Engineer: How does a minibinder grip a surface where exposed hydrophobic side chains lie among charged ones? The target is bacterial inorganic pyrophosphatase Ppa.

Target sequence: MITTSLEKIGNKEIAAYERPKNLRATSVPFTGSPRNHPIDTEKIQLVTDAFSRLAAYYEFRADDIAFIEELASLVDPEGEVAPMVRVWVKRSSIGLRAFPFLVDEPKMSDQES

Starting binder: SRYYRIDLTKELGSPRFRRVVNLVVNWLKSLGIDVFDDGKGYIYVSKNSLDEKAVKYLKQLIEFRIKDPYYTFDDFKEVFGSYLVRKGFVDPQ

The predicted pose of the binder on its target:
């Protein structure tokens, strides 16, 4: 049941058993693996690659989520299981798209010009 | 046979099948992977290019993409491409 992993999205009406009729007109869908925000209980993260520590992710306010659909889980070759969902986010909401990176060496601006 | 066979025949009825498979096969070829599509719902991947675990993972991801129109080709490339690099099947970039 996907609801268990999503119960921490602010106790909002995230129960996905009644699909709004105008969902496509009022919301935009995003697919990924849901993850609780590490600090802000009113936000969730949606990871594109649940099996990578460097995966890009979306960040949305739970209040901006209109509907969530459970999808088939993914299983990586090592047997790790990632829950997958489709999250419908209300239009005009502001989200964050983040791209983690490995802190390794400084980038020299003179090389890129 | 020198190829693994990916059976996608259960997905042939999907209107998304042709587009999803064509994009994936063409992208894998661009990475140097010996792969082809027979047009009948099977994809063949050379055992010299990938191993059985990678092929099972590829099959799962293709099926997921066919069923979910919002799991984008870019998302697929990020997930599978990262895996290919981690396992040494392709070079970074």
């Amino acid at each position: 049941m996907i609801t268990t992993s999503l119960e921490k999205i602010g106790n909002k009406e995230i129960a996905a058993y009644e699909r709004p009729k105008n969902l496509r007109a009022t919301s935009v869908p995003f697919t990924g693996s849901p993850r609780n925000h590490p600090i802000d209980t009113e936000k969730i993260q949606l990871v594109t690659d649940a099996f990578s520590r460097l995966a890009a992710y979306y960040e949305f306010r739970a209040d901006d989520i209109a509907f969530i659909e459970e999808l088939a889980s993914l299983v990586d070759p090592e047997g790790e299981v990632a829950p997958m969902v489709r999250v419908w986010v209300k239009r005009s909401s502001i989200g964050l798209r983040a791209f983690p990176f490995l802190v390794d060496e400084p980038k020299m601006s003179d090389q890129e010009s | 046979s020198r190829y693994y066979r990916i059976d996608l025949t259960k997905e042939l009825g999907s209107p998304r099948f042709r587009r999803v498979v064509n994009l994936v096969v063409n992208w894998l070829k661009s990475l140097g992977i010996d792969v082809f599509d027979d047009g009948k719902g099977y994809i063949y991947v050379s055992k010299n290019s990938l191993d059985e675990k990678a092929v099972k993972y590829l099959k799962q991801l293709i099926e997921f993409r066919i069923k979910d129109p919002y799991y984008t080709f870019d998302d697929f490339k990020e997930v599978f491409g990262s895996y290919l690099v981690r396992k040494g099947f392709v070079d970074p970039q």

Analyst: It has to cover the greasy parts without stranding the charges. Binder helix 2 lies against target F51, L74 and P77, the following loop meets T31 and R86, and helix 3 reaches T48 and D49. Every structure and binding outcome here is computed, not measured.

Engineer: What does E78L do in the binder's helix 3?

Analyst: Predicted binding is unchanged. The glutamate hydrogen-bonds to target T48 and the A56 backbone, whereas leucine packs against T48 and F99. New packing may offset the lost bonds. The starting design remains the baseline.

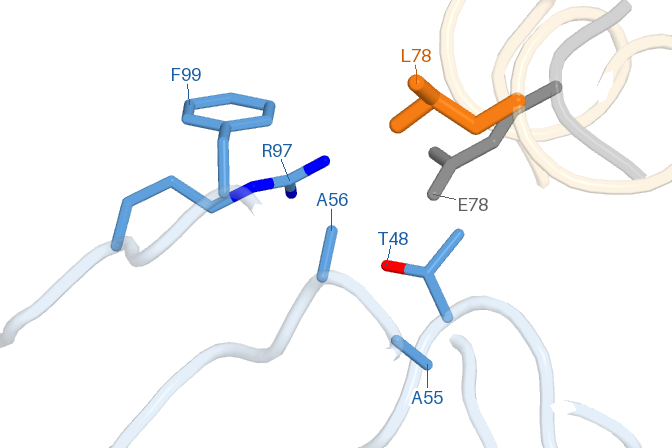
E78L near target T48, A56 and F99, with the old side chain gray, the new one orange and target residues blue. Here and below, any dashes link polar atoms that lie close in one sampled model; the discussion ignores those that don't recur across predictions.

Engineer: And Y57K/Y83W, in helices 2 and 3?

Analyst: That design ranks far lower, with no reliable docking arrangement. Both tyrosines rest on target P77, and Y57 also covers F51 and D76. Lysine may suit that patch poorly, or tryptophan may crowd it.

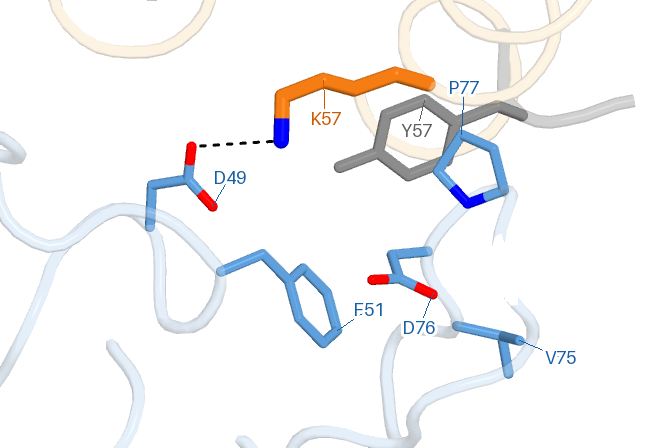
Y57K beside target F51, D76 and P77.

Engineer: What about R5E/V85I, in strand 1 and helix 3?

Analyst: It ranks about level. Neither position touches the target consistently, before or after, which probably explains why even a charge reversal is tolerated.

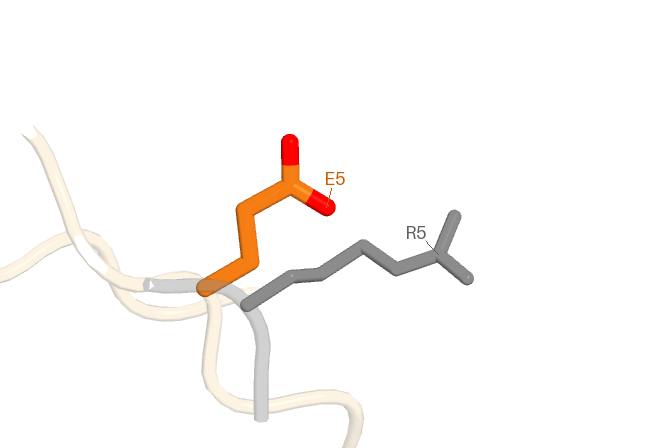
R5E, with no target residue near enough to draw.

Engineer: Suppose Y57F removes just the hydroxyl?

Analyst: Predicted affinity is higher, and this becomes the baseline. The ring keeps target F51, D76 and P77 and adds V75. A plain aromatic ring seems to sit better on this largely nonpolar patch.

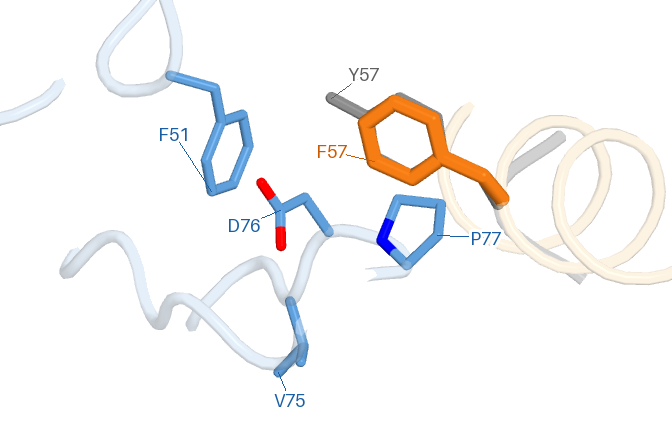
Y57F among target F51, V75, D76 and P77.

Engineer: How does D68L fare in the loop?

Analyst: The modelled interaction gets much weaker. Aspartate hydrogen-bonds to target T31 and forms a salt bridge with target R86. Leucine trades both for packing on L71, and binder F64 loses T31. Hydrophobic bulk may disturb this polar corner.

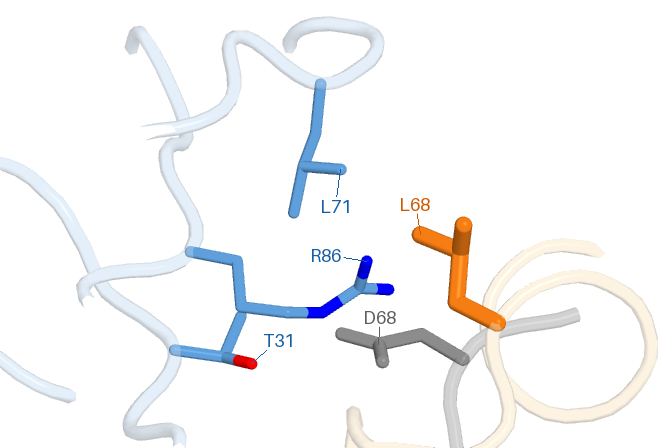
D68L near target T31, L71 and R86.

Engineer: And D68I/Y70F in the same loop?

Analyst: It underperforms in silico. Isoleucine likewise swaps the polar contacts for target L71, while binder F64 loses T31 and L71. F70 keeps target P29 and R86 and adds R24 and W88. I suspect position 68, but the two effects aren't separated.

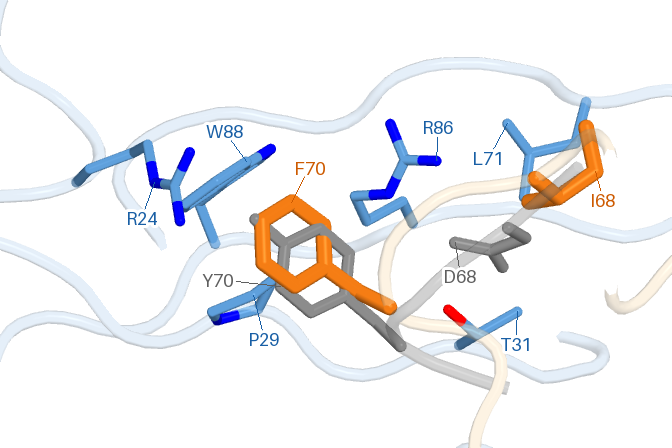
D68I/Y70F with target R24, P29, T31, L71, R86 and W88.

Engineer: What happens with V79I in helix 3?

Analyst: Predicted affinity holds steady, so the baseline keeps valine. Isoleucine still packs against target D49 and also reaches F51. The extra carbon fits without evident benefit.

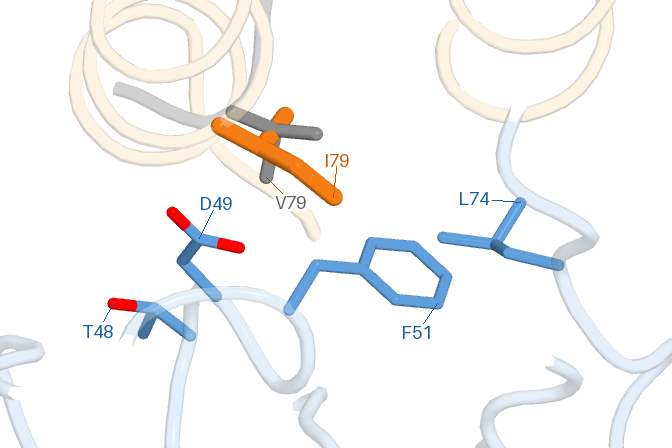
V79I beside target D49 and F51.

Engineer: What of F64S/Y71A, in helix 2 and the loop?

Analyst: Predicted binding is sharply reduced, and no dependable complex emerges. Both rings cover target T31 and M84, with F64 also spanning L71 and L74. Shrinking them together probably hollows out the interface.

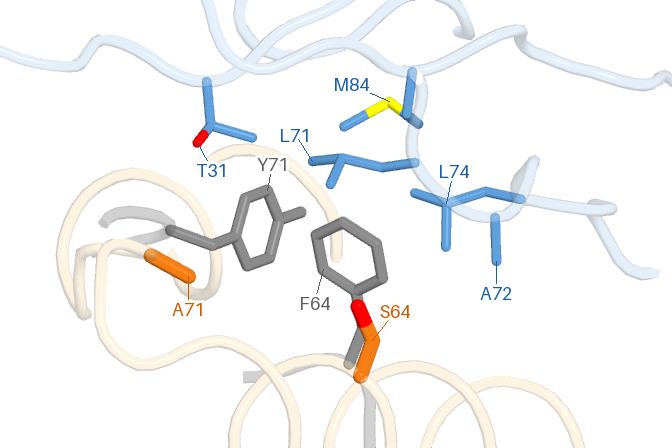
F64S/Y71A near target T31, L71, L74 and M84.

Engineer: And Y70N/Y71Q, putting amides in the loop?

Analyst: This ranks far lower, with the binder's placement uncertain. Y70 lies on target P29 and R86, and Y71 on T31 and M84. Amides can hydrogen-bond but presumably cannot replace those broad ring faces.

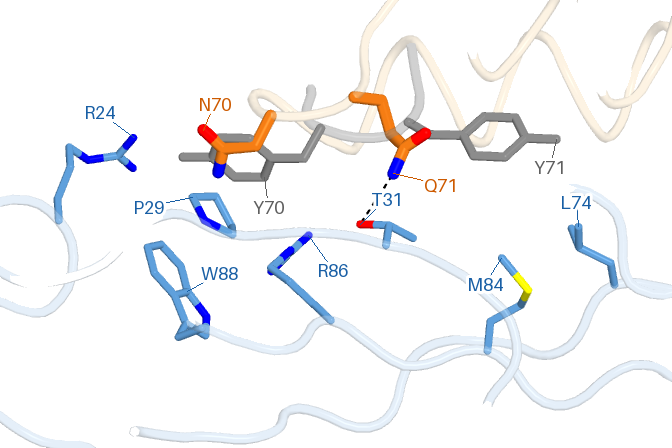
Y70N/Y71Q near target P29, T31, M84 and R86.

Engineer: How about E78I?

Analyst: The modelled interaction gets weaker. Isoleucine touches only target T48, giving up D49 packing and the A56 backbone bond, though it removes a like-charge pairing with D49. Leucine also lost that bond without penalty on the earlier baseline, so shape may matter: isoleucine branches near the backbone and misses F99.

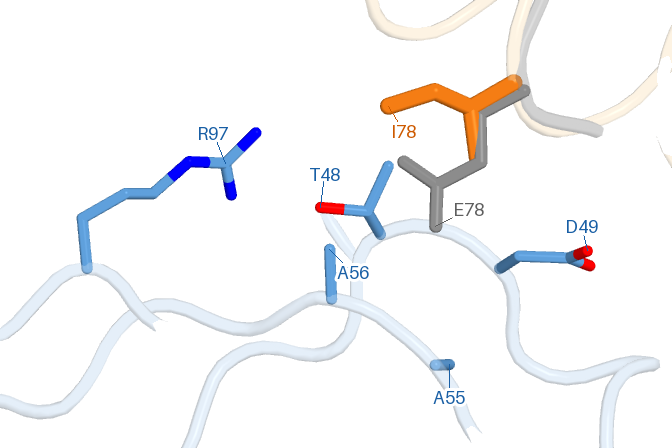
E78I near target T48, D49 and A56.

Engineer: What does F57Y/Y71Q give?

Analyst: Much lower predicted affinity. Tyrosine at 57 keeps target D76 and P77 but loses F51 and V75, while Q71 keeps T31 but loses M84. The first mutation undoes an earlier gain, and the second probably adds to the cost.

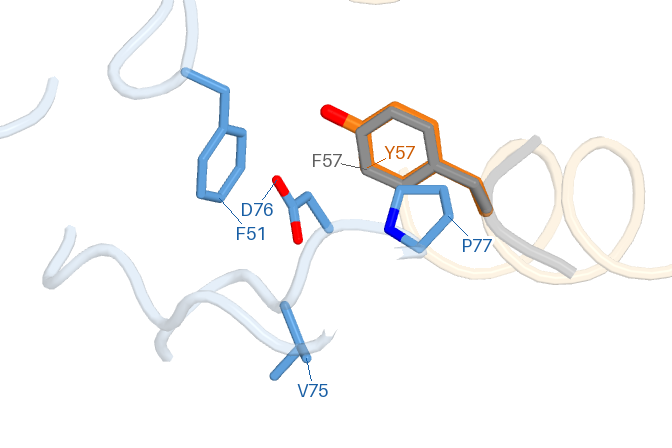
F57Y beside target F51, V75, D76 and P77.

Engineer: And Y70I alone?

Analyst: Predicted binding is reduced. Isoleucine keeps target P29 and picks up F30 and T31, but leaves R86. A flat ring likely suits that arginine better than a short, branched chain does.

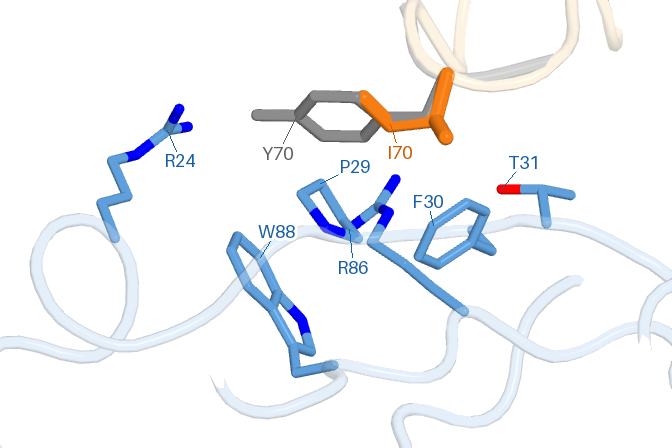
Y70I near target P29, F30, T31 and R86.

Engineer: What about S46D in strand 3?

Analyst: The ranking is essentially the same. Neither residue makes a lasting target contact, so the added charge is probably too remote to matter.

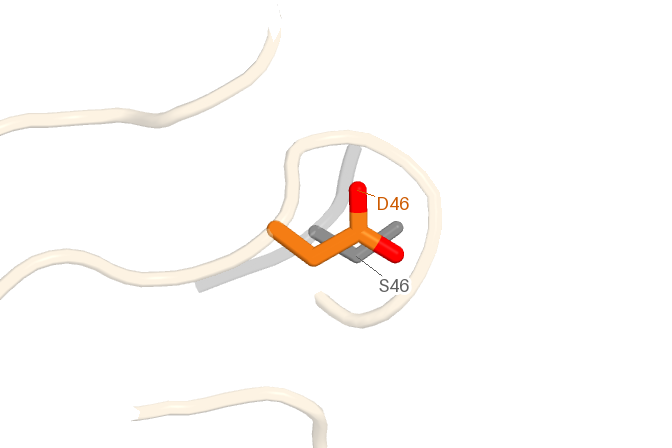
S46D, with no target residue near enough to draw.

Engineer: And R86Y in the binder's helix 3?

Analyst: It underperforms badly in silico. The arginine only grazes target D49, F51 and S52, and tyrosine makes no consistent contact. Positive charge near D49 may help, but these contacts don't explain so large a drop.

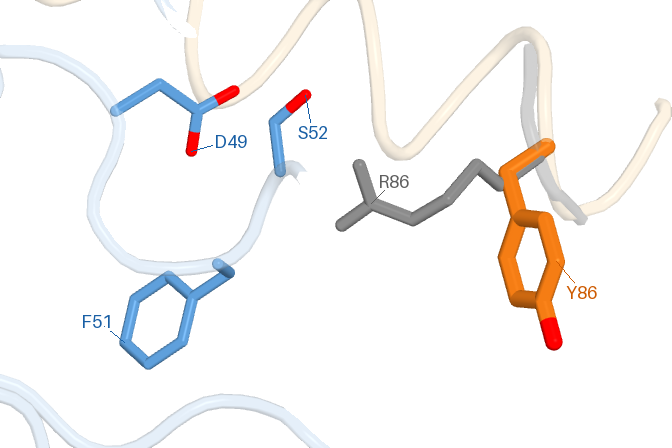
Binder R86Y near target D49, F51 and S52.

Engineer: How does V79R do?

Analyst: Predicted affinity is far lower. Valine packs against target D49, but arginine lies on L74 and forms no salt bridge with D49. Since isoleucine is tolerated, a long, charged chain seems a poor fit here.

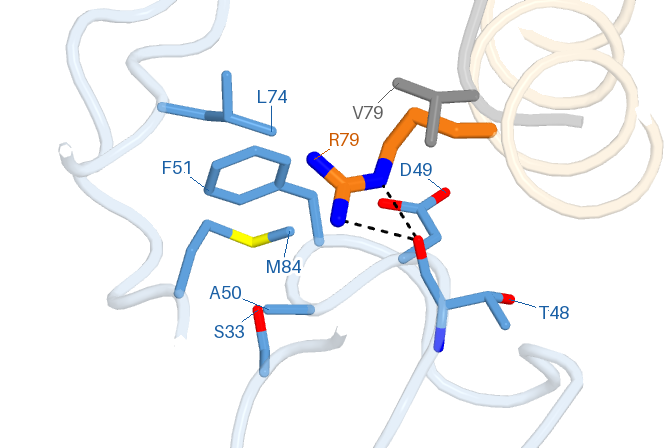
V79R near target D49, F51 and L74.

Engineer: What about T9S/D68S, both in loops?

Analyst: It outperforms the baseline in silico and replaces it. Position 9 has no steady target contact either way. S68 only brushes target L71 and R86, so the salt bridge appears dispensable. Binder Y70 gains hydrogen bonds to target R24 and, through its backbone, T31, although the latter also appears with D68L. A small polar residue may let the loop settle, but neither mutation is isolated.

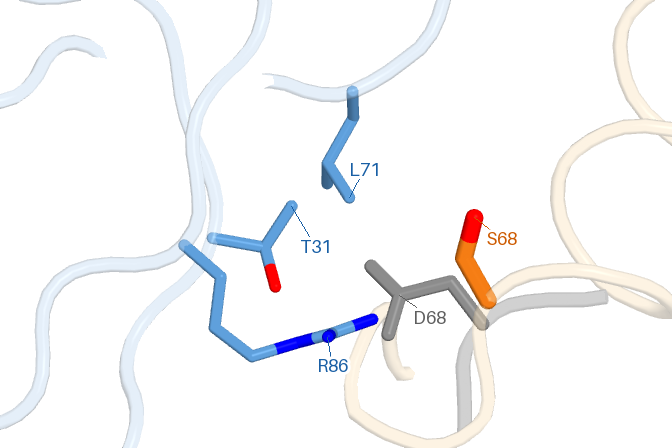
D68S near target T31, L71 and R86.

Engineer: And D34N/E78I on that baseline?

Analyst: The design ranks lower. Loop position 34 stays out of steady contact. I78 keeps target T48 but loses D49 and the A56 backbone bond, despite a new salt bridge from binder R86 to target D49.

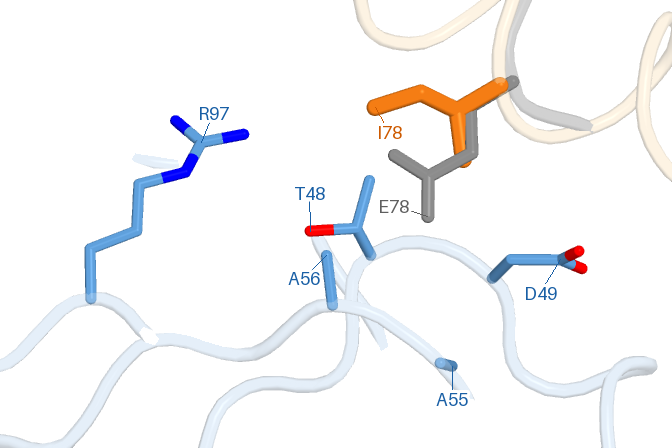
E78I among target T48, D49, A56 and R97.

Engineer: What if E78I comes without D34N?

Analyst: Predicted binding is again reduced. Isoleucine retains only target T48, where glutamate also engages D49 and A56. This mutation is therefore enough to lower the ranking by itself.

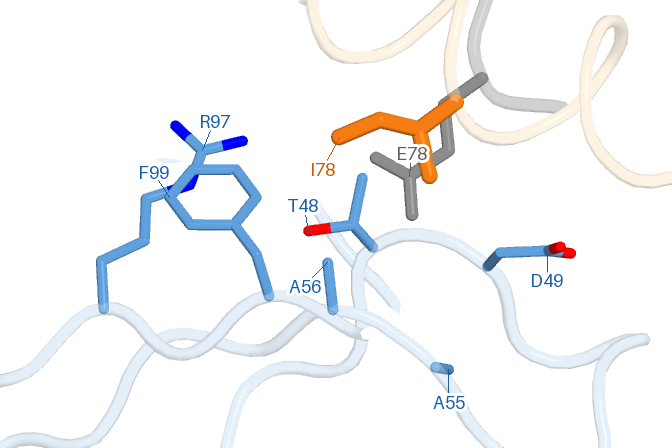
E78I with target T48, D49, A56 and F99.

Engineer: Which design comes out best overall?

Analyst: The one carrying T9S/Y57F/D68S, which ranks far higher than the start and has a confidently predicted interface.

Final binder: SRYYRIDLSKELGSPRFRRVVNLVVNWLKSLGIDVFDDGKGYIYVSKNSLDEKAVKFLKQLIEFRIKSPYYTFDDFKEVFGSYLVRKGFVDPQ

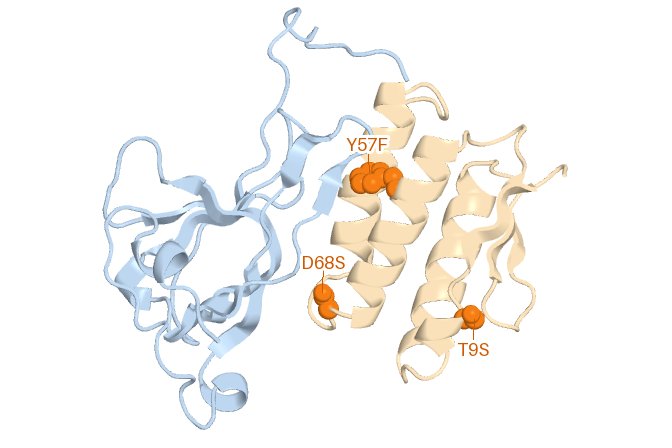
The final complex, with the target pale blue, the binder pale orange and side chains that differ from the start as orange spheres.

Engineer: So what does this target want from a binder?

Analyst: The predictions favor an aromatic framework with polar edges. Phenylalanine at binder 57 covers target F51 and V75 through P77, beside Y83 on P77. F64 and Y71 cover target T31 and M84, though their individual contributions are unresolved, and a ring at 70 lies on target P29 and R86.

Around these, they favor a small polar residue at binder 68, glutamate at 78 to reach the target's A56 backbone, valine or isoleucine at 79, and arginine at 86. They argue against replacing the rings with small or polar side chains, and against hydrophobic bulk at 68, isoleucine at 78, arginine at 79 and tyrosine at 86.